The target was the CRISPR-associated endoribonuclease Cas2 from an unclassified member of the Spirochaetota.

Target sequence: MNTWLILYDIRNNKRLRRIAKLMERYGVRVQKSVFEIMCSEKTLEKIRYKSKAILEEEDSLIIIRLCAKCWQKKIQHGVKTDGIGEYKQYIVL

Starting minibinder: SRRRRRKLFEKLEKLIEEVAKAKSDKEFQETLEEIRETLREMEEAFARSRKVQKILRLFFILVEFYMAAGFERQPEAGALFQMLERLRAAA

The predicted pose of the binder on its target:
Amino acid sequence: MNTWLILYDIRNNKRLRRIAKLMERYGVRVQKSVFEIMCSEKTLEKIRYKSKAILEEEDSLIIIRLCAKCWQKKIQHGVKTDGIGEYKQYIVL
Amino acid sequence: SRRRRRKLFEKLEKLIEEVAKAKSDKEFQETLEEIRETLREMEEAFARSRKVQKILRLFFILVEFYMAAGFERQPEAGALFQMLERLRAAA
């Protein structure tokens, strides 16, 4: 189980509603065009695939893995220096 | 120019570090506003890059999310750093 933040900028109202409906099935809207989803990587891949089928070239969607403890360690020193902990935790569609 | 773009990335990274260390809602909101202004400068500096422009629009959405959440919710700065990495990769 991981926490994912999903942000999107969809340029068409029909596609926007379709993306929002998809996200509502899996998570909670936390702001306009922002969802928080708690799911496995397997489930996230399913969401990513379904999103890709809706998106068009002018649209943008990014999926960001949140890891509060990883960021706290980086800020306090003594953690690895590769930015966002040990992993690059974003997927761009 | 390459130098202006590099300085904008350095400024943005510093501001994200500052917002992560904010001690009050006033400081938090002011730093987020500076981030938003820096993103506007990046829109100009990368005006011809559609890839960068698409990521900047997402970045503005993320900043608005942090502003709405406010200091009391102590939002993770991690998403801001991840968006910066994505912006660097697109540039």

All structures and binding effects here were computed, and only experiments could confirm them.

## Positions 61 and 85

We began with I61→K and E85→D in the binder. I61, in helix 3, had packed against target L7, and E85, in helix 4, had grazed target Y90. Carrying both replacements, the mutant was predicted to bind more strongly, and it became the template for further changes.

K61 brushed target L7, Y8, D9 and S33, while D85 made no steady contact. Elsewhere, binder R73 gained a salt bridge to target E36. A long polar side chain may have suited the area around D9, but neither replacement could be credited alone.

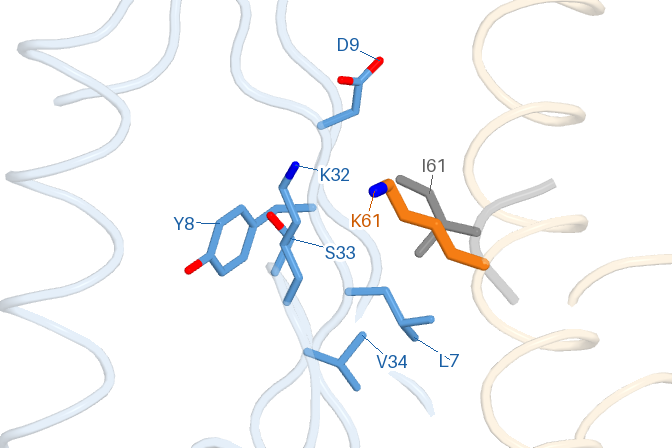
I61→K near target L7, Y8, D9 and S33, with the old side chain gray, the new one orange and target residues blue. Dashes in these pictures mark polar contacts in a single prediction; the discussion ignores those that don't recur across predictions.

## Positions 13 and 54

Next came E13→R and K54→N. Binder E13 had no steady partner, whereas K54 hydrogen-bonded to the target backbone at E57 and D59. Once the binder acquired this pair, the modelled complex was far less stable, so the template stayed.

R13 found no partner either, N54 only skimmed target R11, E58 and S60, and the binder shifted. Asparagine was plausibly unable to reproduce lysine's reach to the backbone.

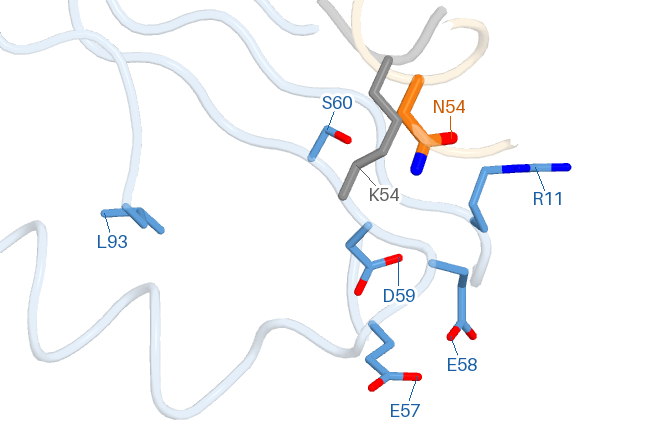
K54→N beside target R11, E57, E58, D59 and S60.

## Position 64

E64→D shortened a helix 3 side chain that had lightly touched target Q31. When it was introduced, predicted binding weakened sharply, and we kept glutamate.

The backbone of D64 hydrogen-bonded to target Q31, while the bridge from binder R73 disappeared. The local contacts did not explain so large a drop.

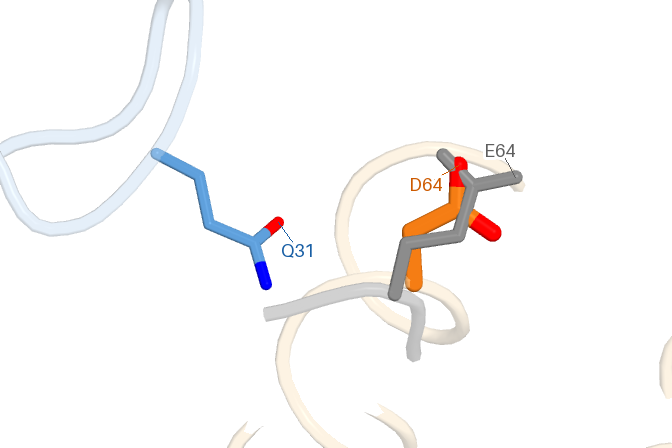
E64→D next to target Q31.

## Position 81

F81→M replaced a helix 4 ring that had grazed target K74 and I75. In silico, it raised affinity, and this mutant became the template.

M81 only brushed target W71, but binder K61, A79 and R86 gained packing against target D9, I64 and Y90, respectively. Flexible methionine perhaps let its neighbors settle more closely.

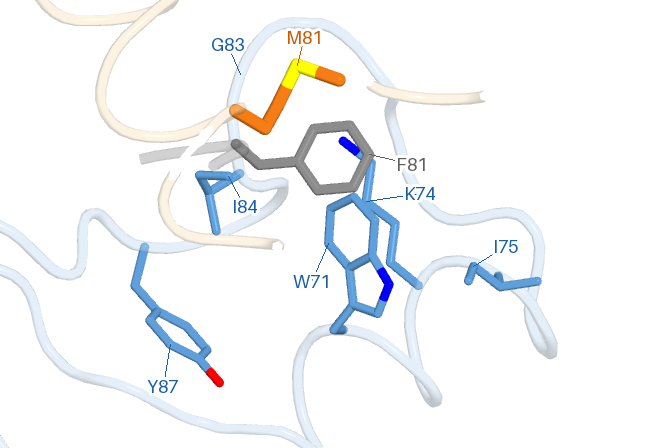
F81→M near target W71, K74 and I75.

## Positions 57 and 73

R57→Q and R73→Y replaced binder arginines that had formed salt bridges with target D9 and E36, respectively. Carrying these, the mutant was expected to be a much weaker binder and was set aside.

Q57 hardly reached target D9, Y73 packed against target L66, and the binder moved. Losing charge pairing was the likely cause, though each arginine's share was unknown.

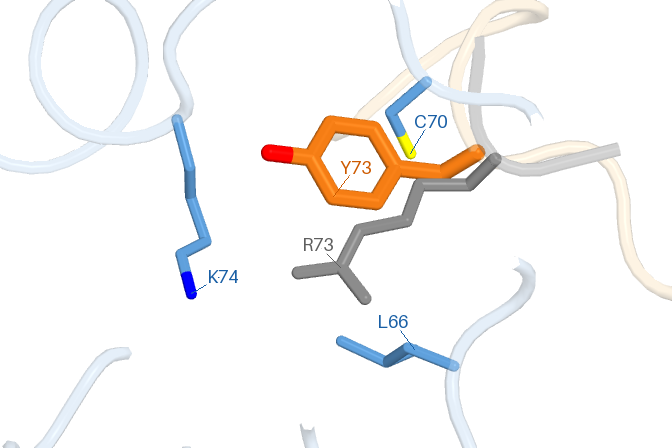
R73→Y near target L66, C70 and K74, with the old binder overlaid on the new pose.

## Positions 64 and 85

Then came E64→R and D85→E. In this template, the backbone of E64 hydrogen-bonded to target Q31, and D85 lay against target Y90. With both acquired, the complex was predicted to be much less stable, and the template stood.

R64 packed against target Q31 and E85 against target I84. The binder shifted, and its F65 lost touch with Q31, suggesting a disturbed fit along helix 3.

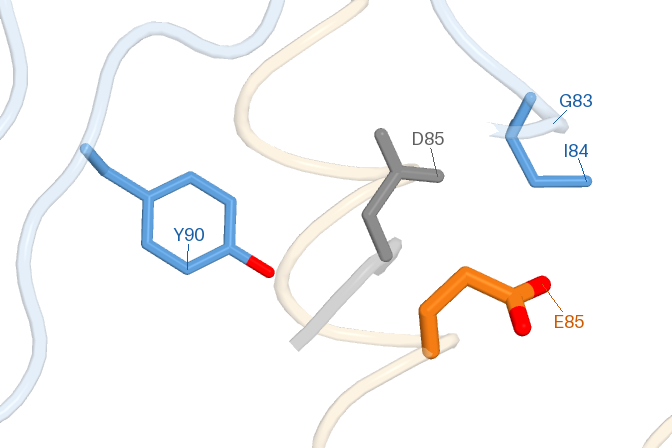
D85→E near target G83, I84 and Y90.

## Position 49

S49→N changed a binder loop residue with no steady target contact. Its introduction greatly weakened computed binding, so serine stayed.

N49 made no lasting contact either, yet the binder moved, losing the R73 bridge and the packing of Q82 against target I64 and Q89. Direct contacts offered no explanation, although the loop may have helped position the helices.

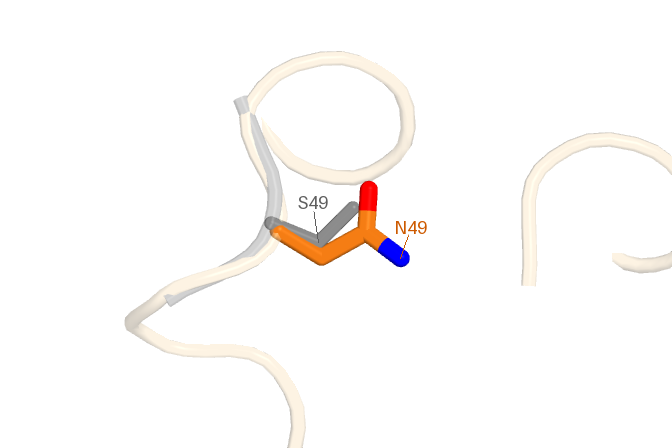
S49→N, with the old binder overlaid on the new pose and no target residue close enough to draw.

## Positions 20 and 61

A20→L accompanied K61→Q. Binder A20, in helix 1, had rested against target W71, and K61 against target D9 and S33. In silico, the pair left affinity about the same, and we retained the template.

L20 still packed against W71, while Q61 hydrogen-bonded to the backbone of target Y8. Position 61 seemed not to require a positive charge, unless the replacements offset each other.

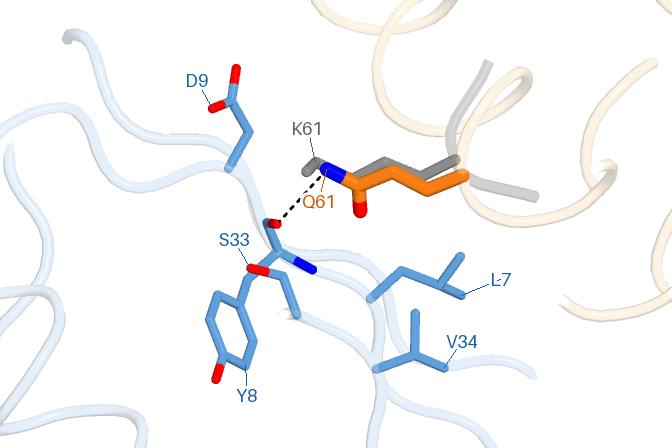
K61→Q near target L7, Y8, D9 and S33.

## Position 58

L58→A trimmed a helix 3 leucine nestled among target L7, Y8, S60 and I62. Carrying it, the mutant was predicted to bind far more weakly and was dropped.

A58 reached only I62, and the binder shifted. A methyl group presumably could not cover the largely hydrophobic strand surface that leucine had buried.

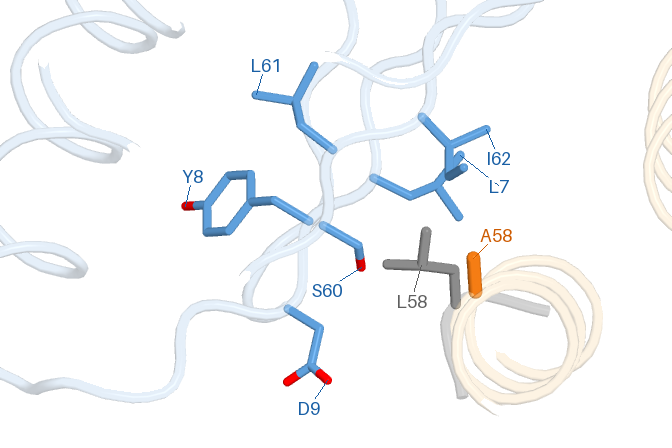
L58→A among target L7, Y8, S60 and I62.

## Position 76

E76→G removed a binder loop charge that had sat near the like charge of target E36. When the binder acquired glycine, the computed complex became far less stable, and glutamate was retained.

G76 had no steady contact, and nearby R73 lost its bridge. Added backbone flexibility may have outweighed any relief from repulsion.

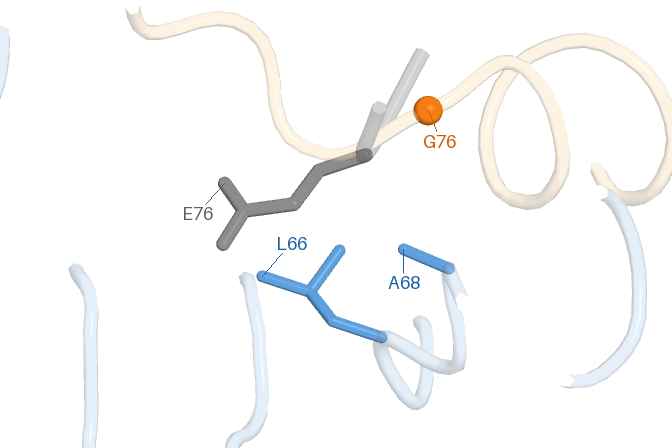
E76→G near target L66 and A68.

## Positions 73 and 78

R73→P came with G78→S. Binder R73 had paired with target E36, and G78 had grazed target W71. With these introduced, predicted binding fell steeply, leaving the template unchanged.

Neither new residue held a contact. The binder shifted, and its Q82 left target I64 and Q89. The missing charge, proline's backbone constraint or the loss of glycine could each have contributed.

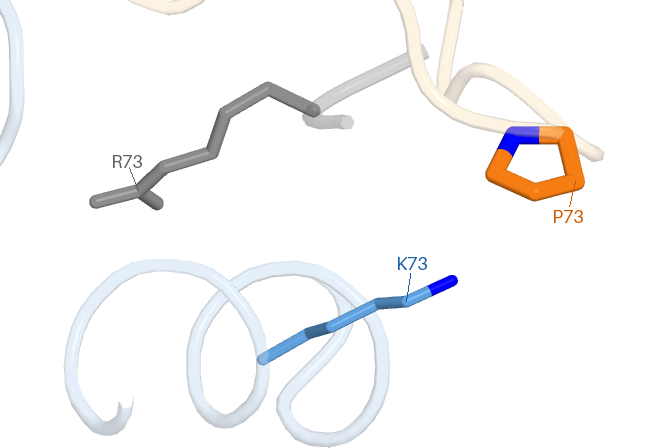
R73→P near target K73, with the old binder overlaid on the new pose.

## Positions 73 and 83

R73→Q was combined with M83→A. R73 had bridged to target E36, while M83, in helix 4, had packed against target I62. In silico, the pair lowered affinity greatly and was not kept.

Q73 had no steady partner, and A83 merely brushed target I62 and I64. Lost charge pairing and lost hydrophobic cover were both plausible causes.

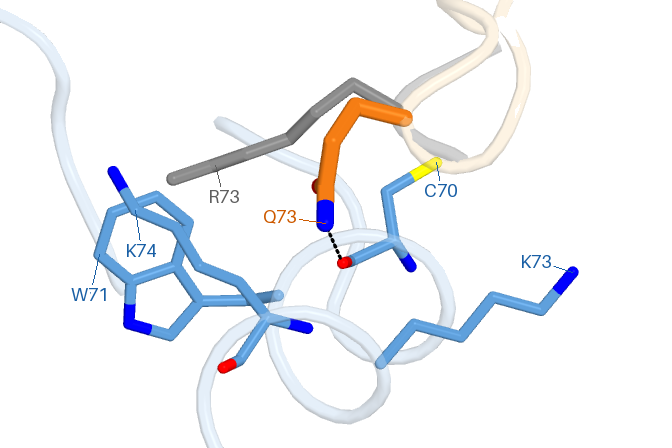
R73→Q near target C70, W71, K73 and K74, with the old binder overlaid on the new pose.

## Position 85

D85→E was now tried alone, at the binder residue resting against target Y90. Carrying it, the mutant was expected to bind about as well as the template, which we kept.

E85 packed against target K74 instead. Either acid seemed acceptable here, which pointed to E64→R as the likelier culprit in their earlier pairing.

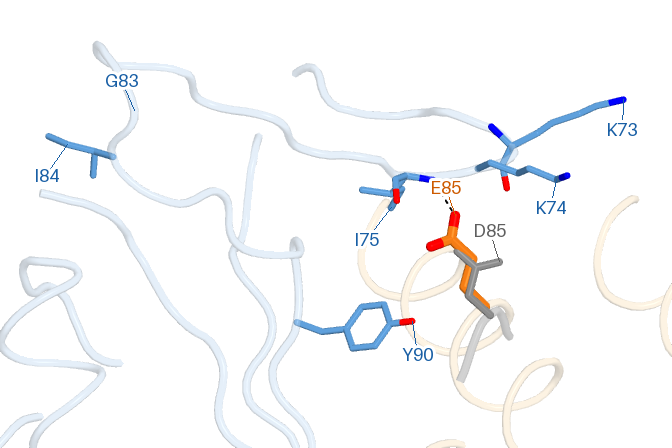
D85→E near target K74, I84 and Y90.

## Positions 54 and 73

K54→R was paired with R73→I. K54 had bonded to the target backbone at E57 and D59 and packed against S60, while R73 had bridged to target E36. Once the binder acquired both, the modelled complex was much less stable, so neither was adopted.

R54 packed against target E58 without those hydrogen bonds, I73 grazed target K74, and the binder moved. Arginine, like asparagine, seemed unable to mimic lysine's geometry, but the lost bridge confounded that reading.

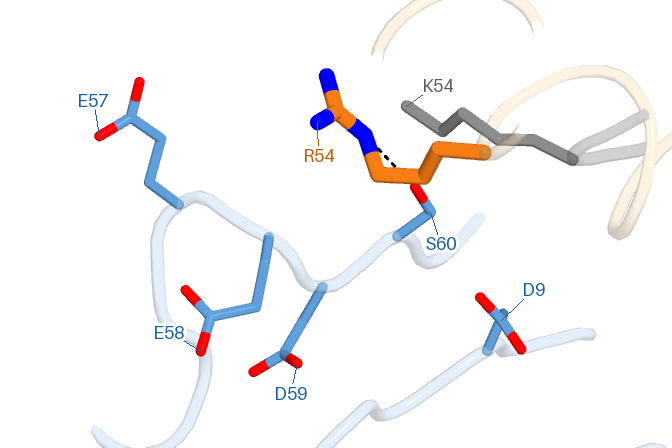
K54→R near target E57, E58, D59 and S60.

## Positions 75 and 86

P75→V came with R86→A. Binder loop residue P75 had skimmed target C67, A68 and W71, and R86 had packed against target I62, Y90 and V92. When these were introduced, predicted binding improved, giving a new template.

V75 brushed W71, A86 kept only Y90, and binder I55 now packed against V92. Removing a bulky charge may have suited this hydrophobic patch, though valine's contribution could not be separated.

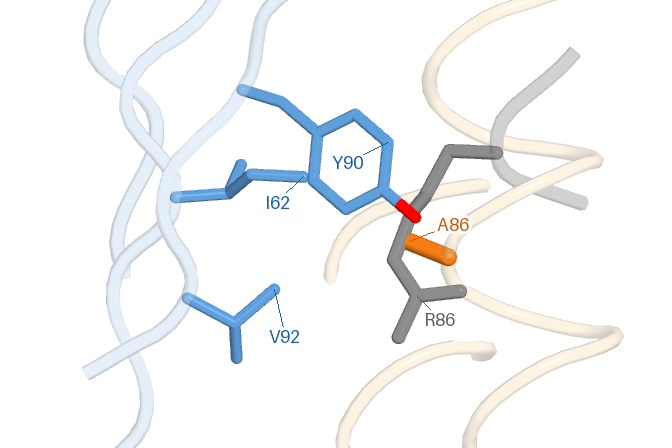
R86→A beside target I62, Y90 and V92.

## Position 76 again

E76→A replaced a binder residue that now packed against target L66 and hydrogen-bonded to the target backbone at C67. In silico, affinity was essentially unaltered, and the template remained.

A76 made no steady contact, but binder V75 took up L66 and A77 met target W71. Although the templates differed, the contrast with glycine suggested that backbone restraint mattered more than the acid.

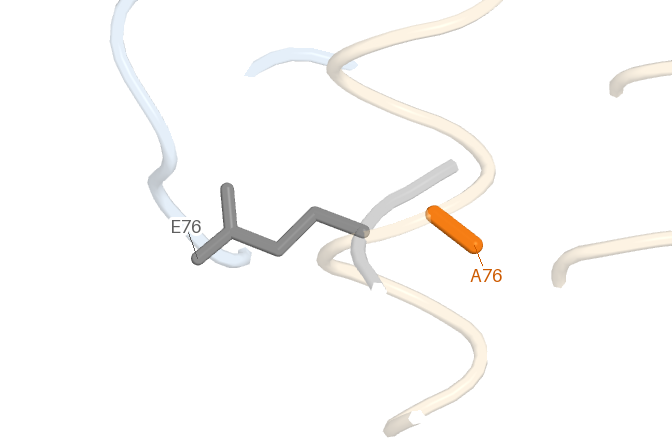
E76→A, with the old binder overlaid on the new pose and no target residue close enough to draw.

## Positions 79 and 85

A79→Q joined D85→N. Binder A79 had packed against target I64, and D85 had both packed against and hydrogen-bonded to target Y90. Carrying the pair, the mutant was predicted to be a much weaker binder and was discarded.

Q79 kept I64, reached target L66 and bonded to the backbone of target C67, while N85 stayed against Y90 without the hydrogen bond. A larger polar group on hydrophobic strands, or the loss of the acid, might have outweighed the added contacts.

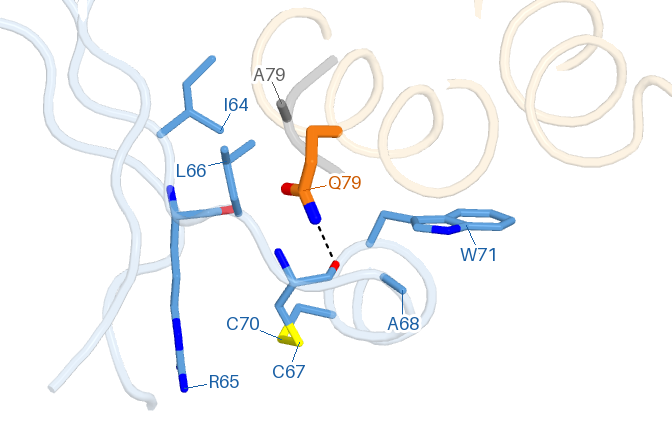
A79→Q near target I64, L66 and C67.

## What the predictions favored

The best design carried I61→K, P75→V, F81→M, E85→D and R86→A. It was predicted to bind far better than the start, with a confidently modelled interface.

Final sequence: SRRRRRKLFEKLEKLIEEVAKAKSDKEFQETLEEIRETLREMEEAFARSRKVQKILRLFFKLVEFYMAAGFERQVEAGALMQMLDALRAAA

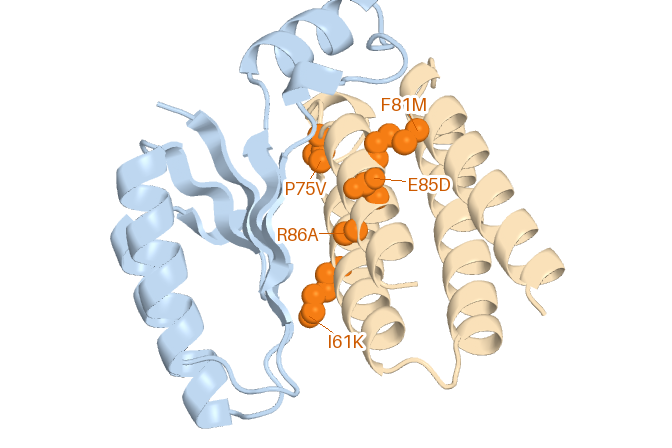
The final complex, with the target pale blue, the binder pale orange and side chains differing from the start as orange spheres.

The predictions favored hydrophobic cover over the target's strands. Binder L58 needed its bulk against target L7, Y8 and I62, supported by binder L62, F65 and M83. In helix 4, the preferred design had alanine at 79 and 86, flexible methionine at 81 and an acid at 85 near target Y90, with Q82 against target I64 and Q89.

At the polar edge, they favored binder K54 for the target backbone at E57 and D59, binder R57 for target D9, and a long polar side chain at 61. Keeping binder R73 also looked prudent, although it was never replaced alone and its bridge was not among the final design's main contacts.

The changes to avoid were shrinking binder L58, swapping E64 for aspartate or probably arginine, and putting asparagine at 49 or glycine at 76, where even residues with little direct contact mattered to predicted binding.